The starting design was a nanobody set against a bacterial DUF1376 domain-containing protein, with all three of its CDR loops and part of its framework lying across a patch of helix and loop.

Target sequence: MAKTPHIDIWMPLLIGDFRRDTYDMSPECGWMYLQLLIALWQNDGQISSAEDDLANICRATRAQWDRNKMKLSRLFYVGQGFWMHNGVREQLERAKRVSEARRVAGKISSEKRWGKKPDLRVIK

Starting nanobody: QVQLQESGGGLVQAGGSLRLSCAASGSTISIYNMGWYRQAPGKQRELVAVILGGGTFYADSVKGRFTISRDNAKNTVYLQMDSLRPEDTAVYYCNAVPYSSPSQQYWGQGTQVTVSS

Predicted starting complex, target first:
């Protein structure tokens, strides 16, 4: 369960997808949806499928969960006993690829610096 | 309670195609997240494809080869399987998760798919 350095600081949110998926939600339901996305982002794409745990993740009473769960549950699937979300899964995979690309680029840049740099003379 | 009946499994040559059907009764599929899972001998049951209110999702191993679809009028979910490989050999199960009780899962009895080389 590897984390990238940025996973605890910020989460990508695709504005179009978020607005489409929350179009028919109350502000309460939309807030609960955001809490679920954040929990998935922070837990490598998997959270408990137990309703009490989901309510707690949403910072909601069980009554608040019960009245909103029909709209929320249609946006998640169950994999290996956990709730999962395709959008978050795709963004986690993208974040891992970007983190690896930055690590490789940092190594290349370090090697170039070590081998002398004649540039920054300006140019045309 | 929804009841699920799979059909369309069988023996097929590698590179071939099959279409699985999951006929639902007792409830309308429009209030469920519907999916296909598979289990090969000695392995854990794994997700193949799911159709949600917000779109479809596929396991990486089948992406581009399998297509899930639903027909609400026939109360049926399909899995079109193309470019089949021997590693696709498994019992395929239809799955339904009601929006109203998301901790509940309903399963069909499964249909065997066997892909020979």
């Amino acid at each position: 369960m590897a984390k990238t350095p940025h996973i605890d600081i910020w989460m990508p949110l695709l504005i179009g997808d978020f607005r489409r998926d929350t179009y028919d939600m109350s502000p309460e339901c939309g807030w609960m949806y955001l809490q679920l996305l954040i929990a998935l982002w922070q837990n490598d794409g998997q959270i408990s499928s137990a309703e009490d745990d989901l309510a707690n993740i949403c910072r909601a009473t069980r009554a608040q969960w019960d009245r909103n769960k029909m709209k929320l549950s249609r946006l998640f699937y169950v994999g290996q006993g956990f709730w999962m979300h395709n959008g978050v899964r795709e963004q986690l995979e993208r974040a891992k690829r970007v983190s690896e690309a930055r690590r490789v680029a940092g190594k290349i840049s370090s090697e170039k610096r070590w081998g002398k740099k004649p540039d920054l003379r300006v140019i045309k | 309670q929804v009841q699920l009946q799979e059909s369309g499994g069988g023996l097929v040559q590698a590179g071939g195609s099959l279409r699985l059907s999951c006929a639902a009764s007792g409830s309308t599929i429009s209030i469920y997240n519907m999916g296909w899972y598979r289990q090969a001998p000695g392995k854990q049951r794994e997700l193949v494809a799911v159709i949600l209110g917000g779109g479809t999702f596929y396991a990486d191993s089948v992406k581009g080869r399998f297509t899930i679809s639903r027909d609400n009028a026939k109360n049926t979910v399909y899995l079109q399987m193309d470019s089949l490989r021997p590693e696709d050999t498994a019992v395929y199960y239809c799955n339904a998760v009601p929006y109203s009780s998301p901790s509940q899962q309903y399963w069909g009895q499964g249909t065997q798919v066997t892909v020979s080389s």

CDR3 rested on the target's helix from Lys69 to Arg74, while CDR1, CDR2 and the framework gathered around the following loop at Phe76, Tyr77 and Val78. Numbering is sequential along each chain, not by an antibody scheme. All structures and effects here are computed predictions rather than measurements, and real binding may differ.

The first trial combined Gly53→Asp and Pro102→His in the binder. Gly53 had shared a backbone hydrogen bond with the target's Arg74, and Pro102 had lain against its Glu51, Ser73 and Trp83. In the computation, the pair was predicted to weaken binding greatly. The variant could not be placed reliably, so there were no contacts to apportion the blame.

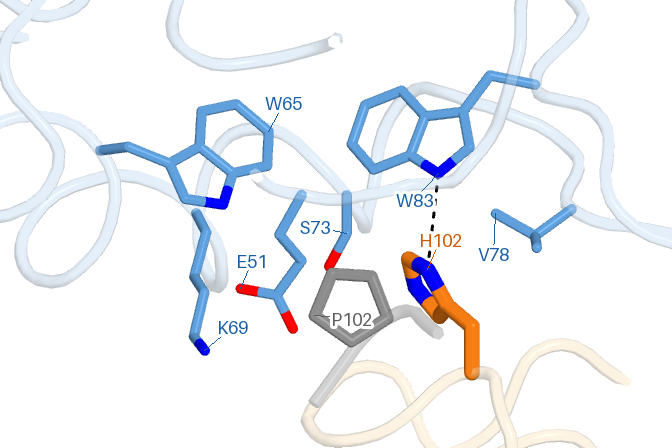
Pro102→His near the target's Glu51, Ser73 and Trp83, with the old side chain gray, the new one orange and target residues blue. Each close-up shows one of several predicted models, with close polar atoms joined by dashes; some don't hold up in repeat predictions, and the text doesn't count them.

The second trial made Asn33→Gln and Tyr99→Phe. Asn33 had hydrogen-bonded to the target backbone at Ser73 and Phe76; Tyr99 had leaned on the target's Met70 and Arg74, its backbone bonding to Ser73. The modelled interface came out better, and both mutations were carried forward. The longer Gln33 reached the target's Tyr77 and Val78, bonding to the Val78 backbone, while Phe99 kept the Ser73 and Arg74 contacts. Either change might have been responsible.

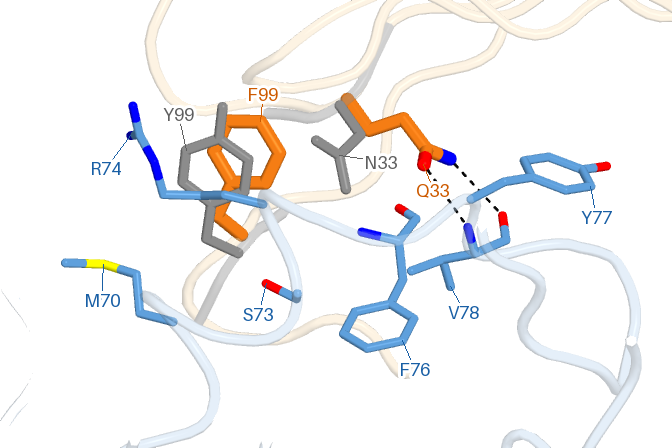
Asn33→Gln and Tyr99→Phe beside the target's Ser73, Arg74, Tyr77 and Val78.

Next came Thr56→Ser and Ser100→Thr. The backbone of Thr56 had bonded to the target's Asn86, and Ser100 had touched its Met70. The predicted outcome was a steep decline from the best design so far. Both contacts survived, and Thr100 added a backbone bond to the target's Lys69, but the binder's Pro102 left Ser73 and Trp83, and its Ser103 lost a hydrogen bond to Glu51. A shift in CDR3 may have been the cost.

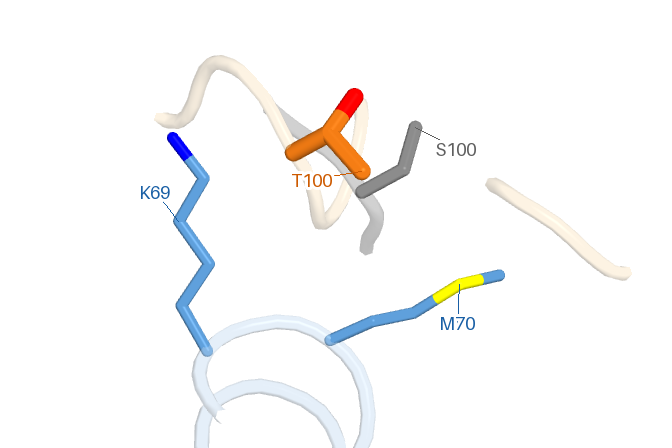
Ser100→Thr next to the target's Lys69 and Met70.

The fourth trial, Gln33→Val, replaced the side chain that lay on the target's Tyr77 and Val78 and bonded to the Val78 backbone. This variant was expected to fall far short of the best design so far. No dependable pose emerged. Valine is short, branched and unable to hydrogen-bond through its side chain, so it probably could not satisfy that stretch of target backbone.

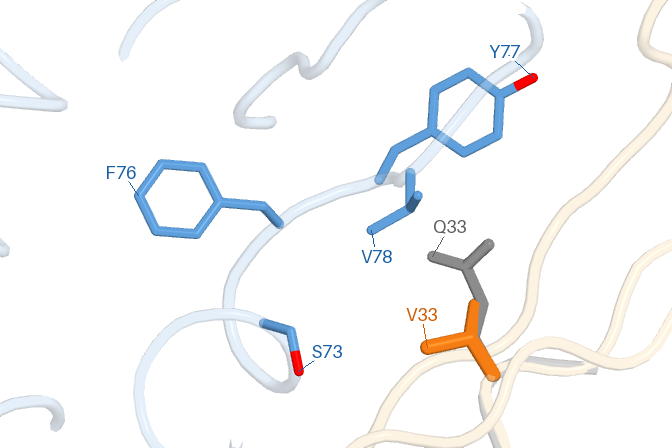
Gln33→Val, laid onto the earlier design's pose, near the target's Phe76, Tyr77 and Val78.

The fifth trial paired Ser100→Leu, at the contact with the target's Met70, with Ser103→Gly, at the hydrogen bond to its Glu51. With these, the modelled association deteriorated sharply. Again the binder found no convincing position. Extra bulk against the helix or a more flexible CDR3 could each have done it.

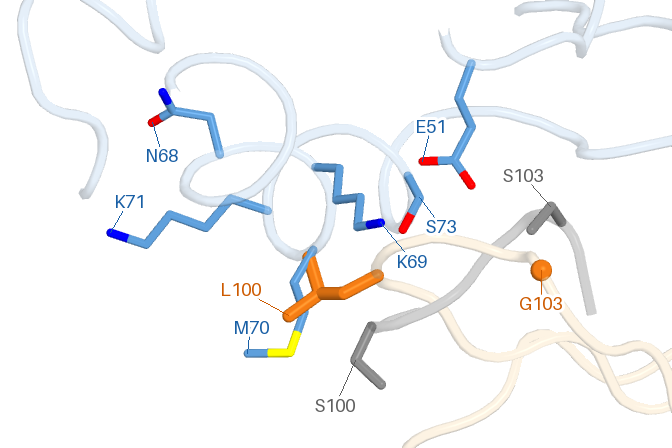
Ser100→Leu and Ser103→Gly, laid onto the earlier design's pose, near the target's Glu51, Lys69 and Met70.

In the sixth trial, Phe57→Tyr added a hydroxyl to a ring resting among the target's Tyr77, Met84, Asn86 and Arg89. The mutation was predicted to weaken binding substantially. Tyr57 retained only Tyr77 and Arg89, and the binder's Tyr37 and Gln105 lost hydrogen bonds to the target's Tyr77 and Gly79. In this design, the hydroxyl seemed to alter how the whole binder sat.

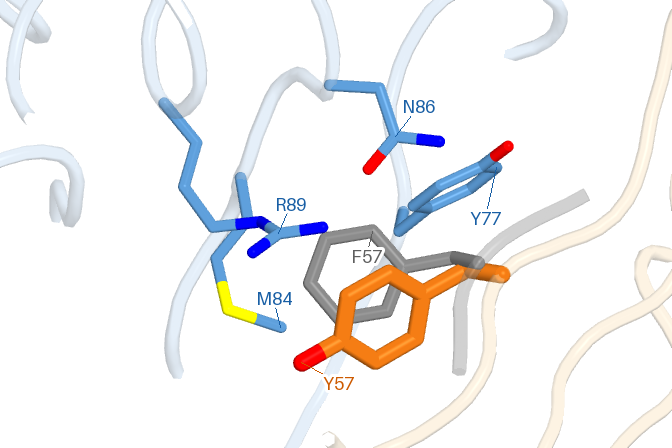
Phe57→Tyr among the target's Tyr77, Met84, Asn86 and Arg89.

The seventh trial joined Gly53→Trp with Thr56→Ser, at two residues whose backbones bonded to the target's Arg74 and Asn86, respectively. The computed interface was much worse than that of the best design so far. Both bonds persisted, and Trp53 lay against the target's Arg74 and Leu75, but the binder's Gln33 and Pro102 stopped packing against Val78. The indole may have shifted the binder, although Ser56, shared with the third trial, was also a suspect.

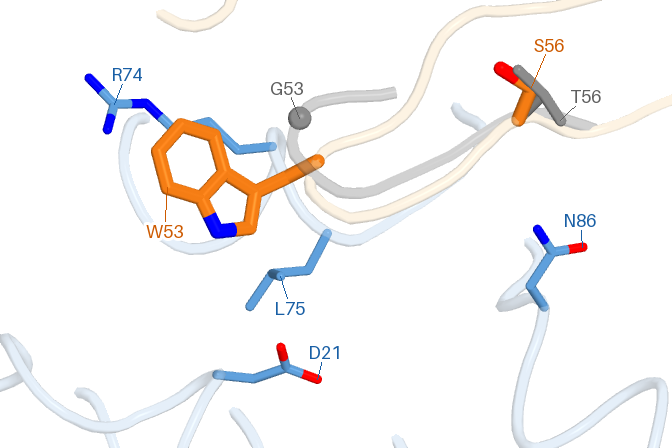
Gly53→Trp and Thr56→Ser near the target's Arg74, Leu75 and Asn86.

The eighth trial made Phe57→Ala and Pro102→Ala. Phe57 had covered the target's Tyr77, Met84, Asn86 and Arg89, and Pro102 had nestled among its Lys69, Ser73, Val78 and Trp83. The prediction was a large loss of binding, with no trustworthy pose. Removing both rings presumably gave up too much nonpolar contact, and perhaps the stiffness that proline lends a loop.

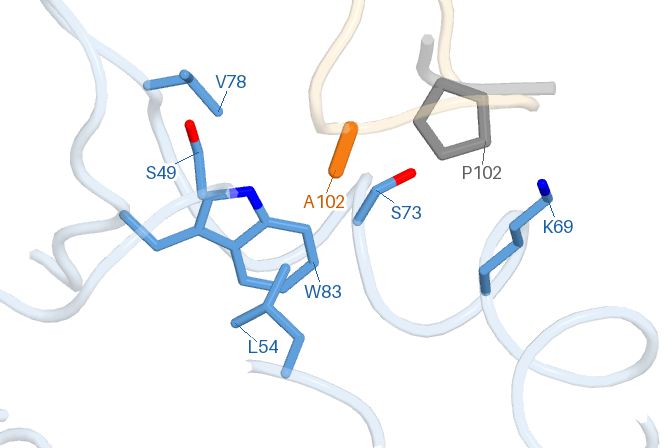
Pro102→Ala near the target's Lys69, Ser73, Val78 and Trp83.

In the ninth trial, Gly54→Arg put a long, charged side chain on a residue that had only grazed the target's Arg74. The variant was expected to surpass the best design so far, and it took that place. Arg54 formed a salt bridge with the target's Asp21 and a backbone-to-backbone bond with Arg74. Its length probably let it reach an unused acidic partner while leaving the existing interface intact.

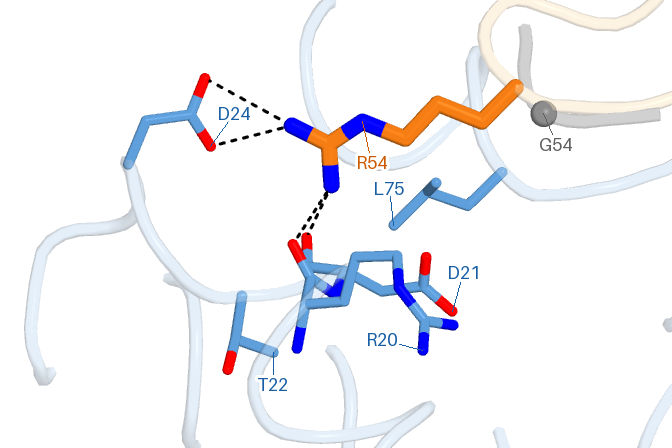
Gly54→Arg near the target's Arg20, Asp21 and Leu75.

The tenth trial, Phe99→Tyr, restored the original residue where the ring met the target's Met70 and Arg74 and the backbone bonded to Ser73. With it, the predicted association became much weaker. Tyr99 kept those contacts, but the binder's Tyr37 and Gly53 lost their bonds to the target's Tyr77 and Arg74, and Pro102 left Val78. The hydroxyl apparently disturbed the fit, suggesting that Phe99 had contributed to the gain in the second trial.

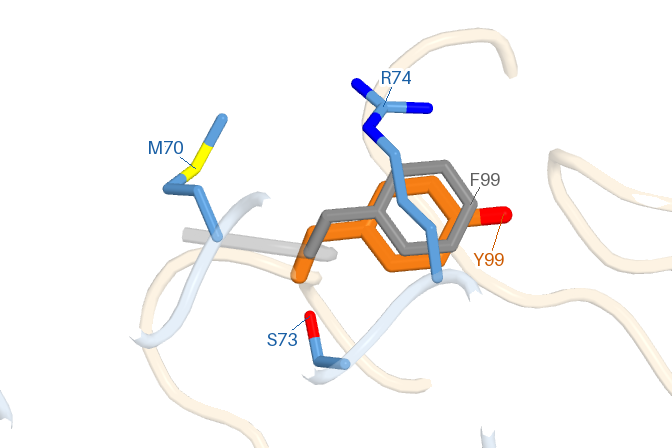
Phe99→Tyr beside the target's Met70, Ser73 and Arg74.

The eleventh trial, Leu52→Phe, enlarged a side chain lying against the target's Phe76 and Tyr77. It was predicted to strengthen binding, and it joined the best design so far. Phe52 kept both contacts and added the target's Leu75, while the binder's Tyr37 gained a hydrogen bond to Gln80. A broad aromatic ring probably covered this nonpolar stretch more fully than leucine had.

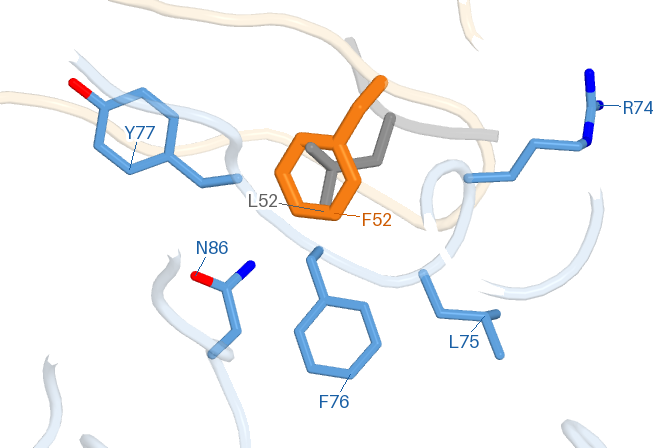
Leu52→Phe beside the target's Leu75, Phe76 and Tyr77.

The twelfth trial combined Phe52→Asn and Phe57→Tyr. The first ring had touched the target's Leu75, Phe76 and Tyr77, and the second, by now, its Tyr77, Met84 and Arg89. The modelled interface was far poorer. Tyr57 kept its neighbours, whereas Asn52 gave up the packing on Leu75 and Phe76 for a bond to the Phe76 backbone. The binder's Leu47 also left the target's Tyr77, so lost nonpolar contact seemed a likely cause.

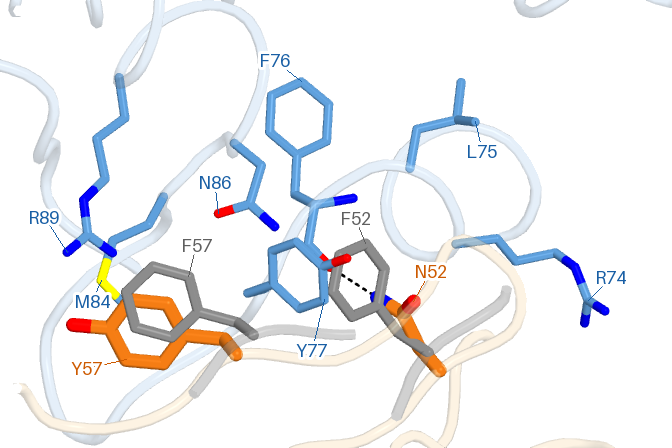
Phe52→Asn and Phe57→Tyr near the target's Leu75, Phe76, Tyr77, Met84 and Arg89.

The thirteenth trial made Phe57→Tyr alone, at the same contacts with the target's Tyr77, Met84 and Arg89. The predicted outcome was essentially no change, and Phe57 stayed. Tyrosine preserved all three contacts, which pointed to Asn52 as the problem in the preceding trial. Since the same mutation had been costly in the sixth trial, tolerance for the hydroxyl appeared to depend on the background, which now included Arg54 and Phe52.

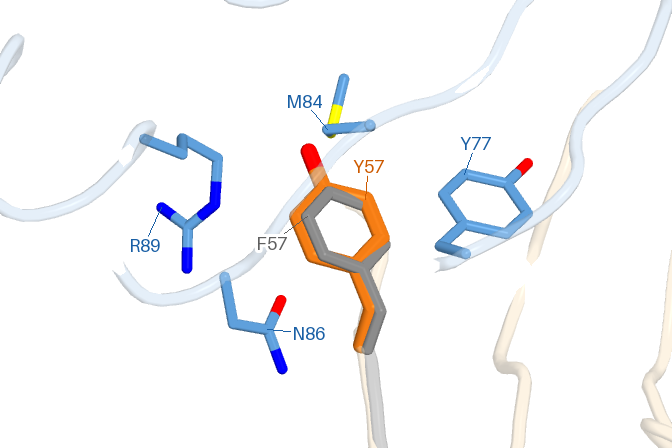
Phe57→Tyr among the target's Tyr77, Met84, Asn86 and Arg89.

In the fourteenth trial, Ser103→Asn changed the residue that touched and hydrogen-bonded to the target's Glu51. The variant was expected to roughly equal the best design so far, and it was not kept. Asn103 still touched Glu51 but made no hydrogen bond, suggesting that this bond mattered little.

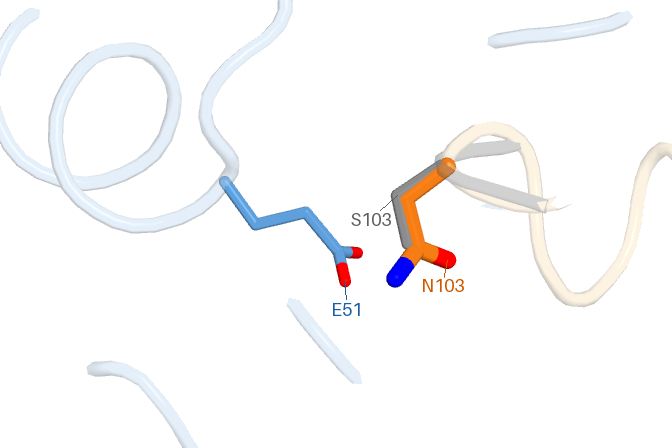
Ser103→Asn beside the target's Glu51.

The fifteenth trial, Phe52→Gln, replaced the ring on the target's Leu75, Phe76 and Tyr77. With it, the computed association deteriorated badly. Gln52 bonded to the target backbone at Arg74 and Phe76 but no longer packed against Leu75 or Phe76, and the binder's Leu47 again left Tyr77. As with asparagine, new hydrogen bonds apparently could not make up for the lost hydrophobic surface.

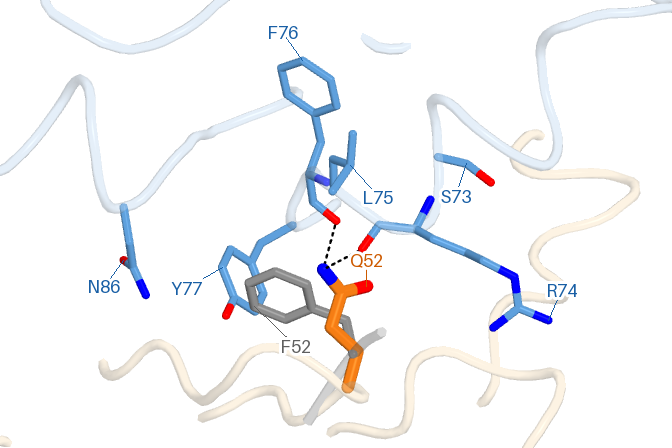
Phe52→Gln near the target's Arg74, Leu75, Phe76 and Tyr77.

The sixteenth trial paired Arg54→Ser with Pro102→Asp. Arg54 had bridged to the target's Asp21, close to the like-charged Arg20, and Pro102 had sat among its Lys69, Ser73, Val78 and Trp83. The pair was predicted to weaken binding severely. Ser54 kept the backbone bond to the target's Arg74 but lost the salt bridge, and Asp102 abandoned the proline's site to touch only Ser49. Either loss could have accounted for the result.

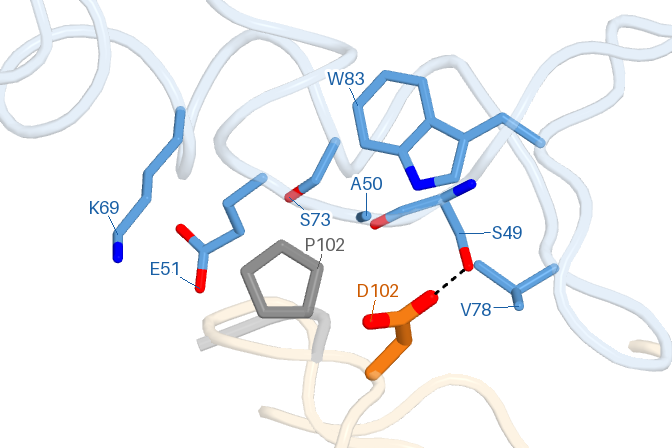
Pro102→Asp near the target's Ser49, Lys69, Ser73, Val78 and Trp83.

The seventeenth trial made Gly53→Asp alone, where the backbone bonded to the target's Arg74. The modelled interface was about as good as that of the best design so far, and Gly53 remained. Asp53 formed a salt bridge with Arg74, but the binder's residues 53 and 54 both lost their backbone bonds to it, probably an even trade. This cast suspicion on His102 in the first trial, although the background had changed.

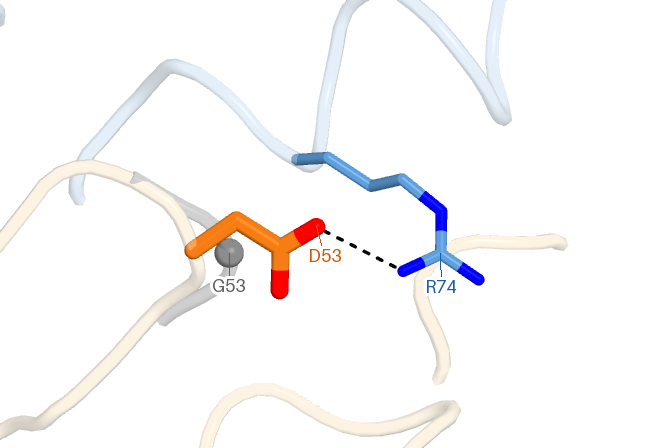
Gly53→Asp beside the target's Arg74.

The best design overall was the one from the eleventh trial, carrying Asn33→Gln, Leu52→Phe, Gly54→Arg and Tyr99→Phe. It was predicted to bind far better than the start, with a confidently modelled interface.

Final nanobody: QVQLQESGGGLVQAGGSLRLSCAASGSTISIYQMGWYRQAPGKQRELVAVIFGRGTFYADSVKGRFTISRDNAKNTVYLQMDSLRPEDTAVYYCNAVPFSSPSQQYWGQGTQVTVSS

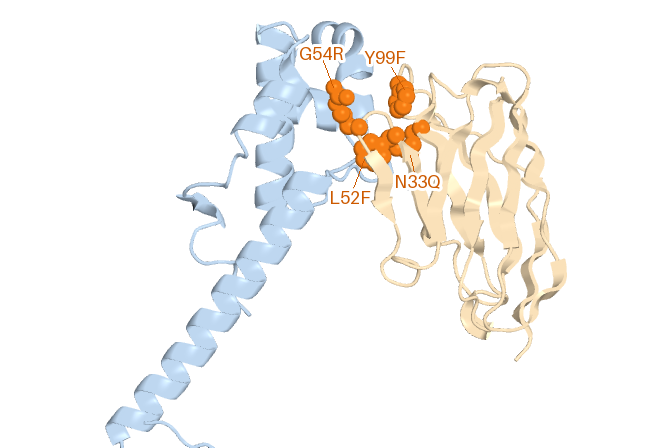
The final complex, with the target pale blue, the binder pale orange and the side chains that differ from the start as orange spheres.

For this target, the predictions favor close coverage of the stretch from Ser73 to Gln80. The target's Tyr77 is central, surrounded by the binder's Leu47, Val50, Phe52 and Phe57 and hydrogen-bonded by Tyr37. Binder position 52 does best with an aromatic ring, and 57 is safest as phenylalanine. Position 33 suits a glutamine that reaches the target's Val78 backbone, and 54 an arginine that reaches its Asp21. In CDR3, the predictions favor phenylalanine at 99 against the target's Arg74 and retaining Pro102 beside its Trp83, although that proline was never changed alone.

They argue against amides at binder position 52, valine at 33 and tyrosine at 99. Tryptophan at 53, serine at 56 and larger residues at 100 deserve caution, having appeared only in paired mutations that fared poorly. An extra hydrogen bond or salt bridge offered no predicted gain when it displaced existing packing or backbone bonds.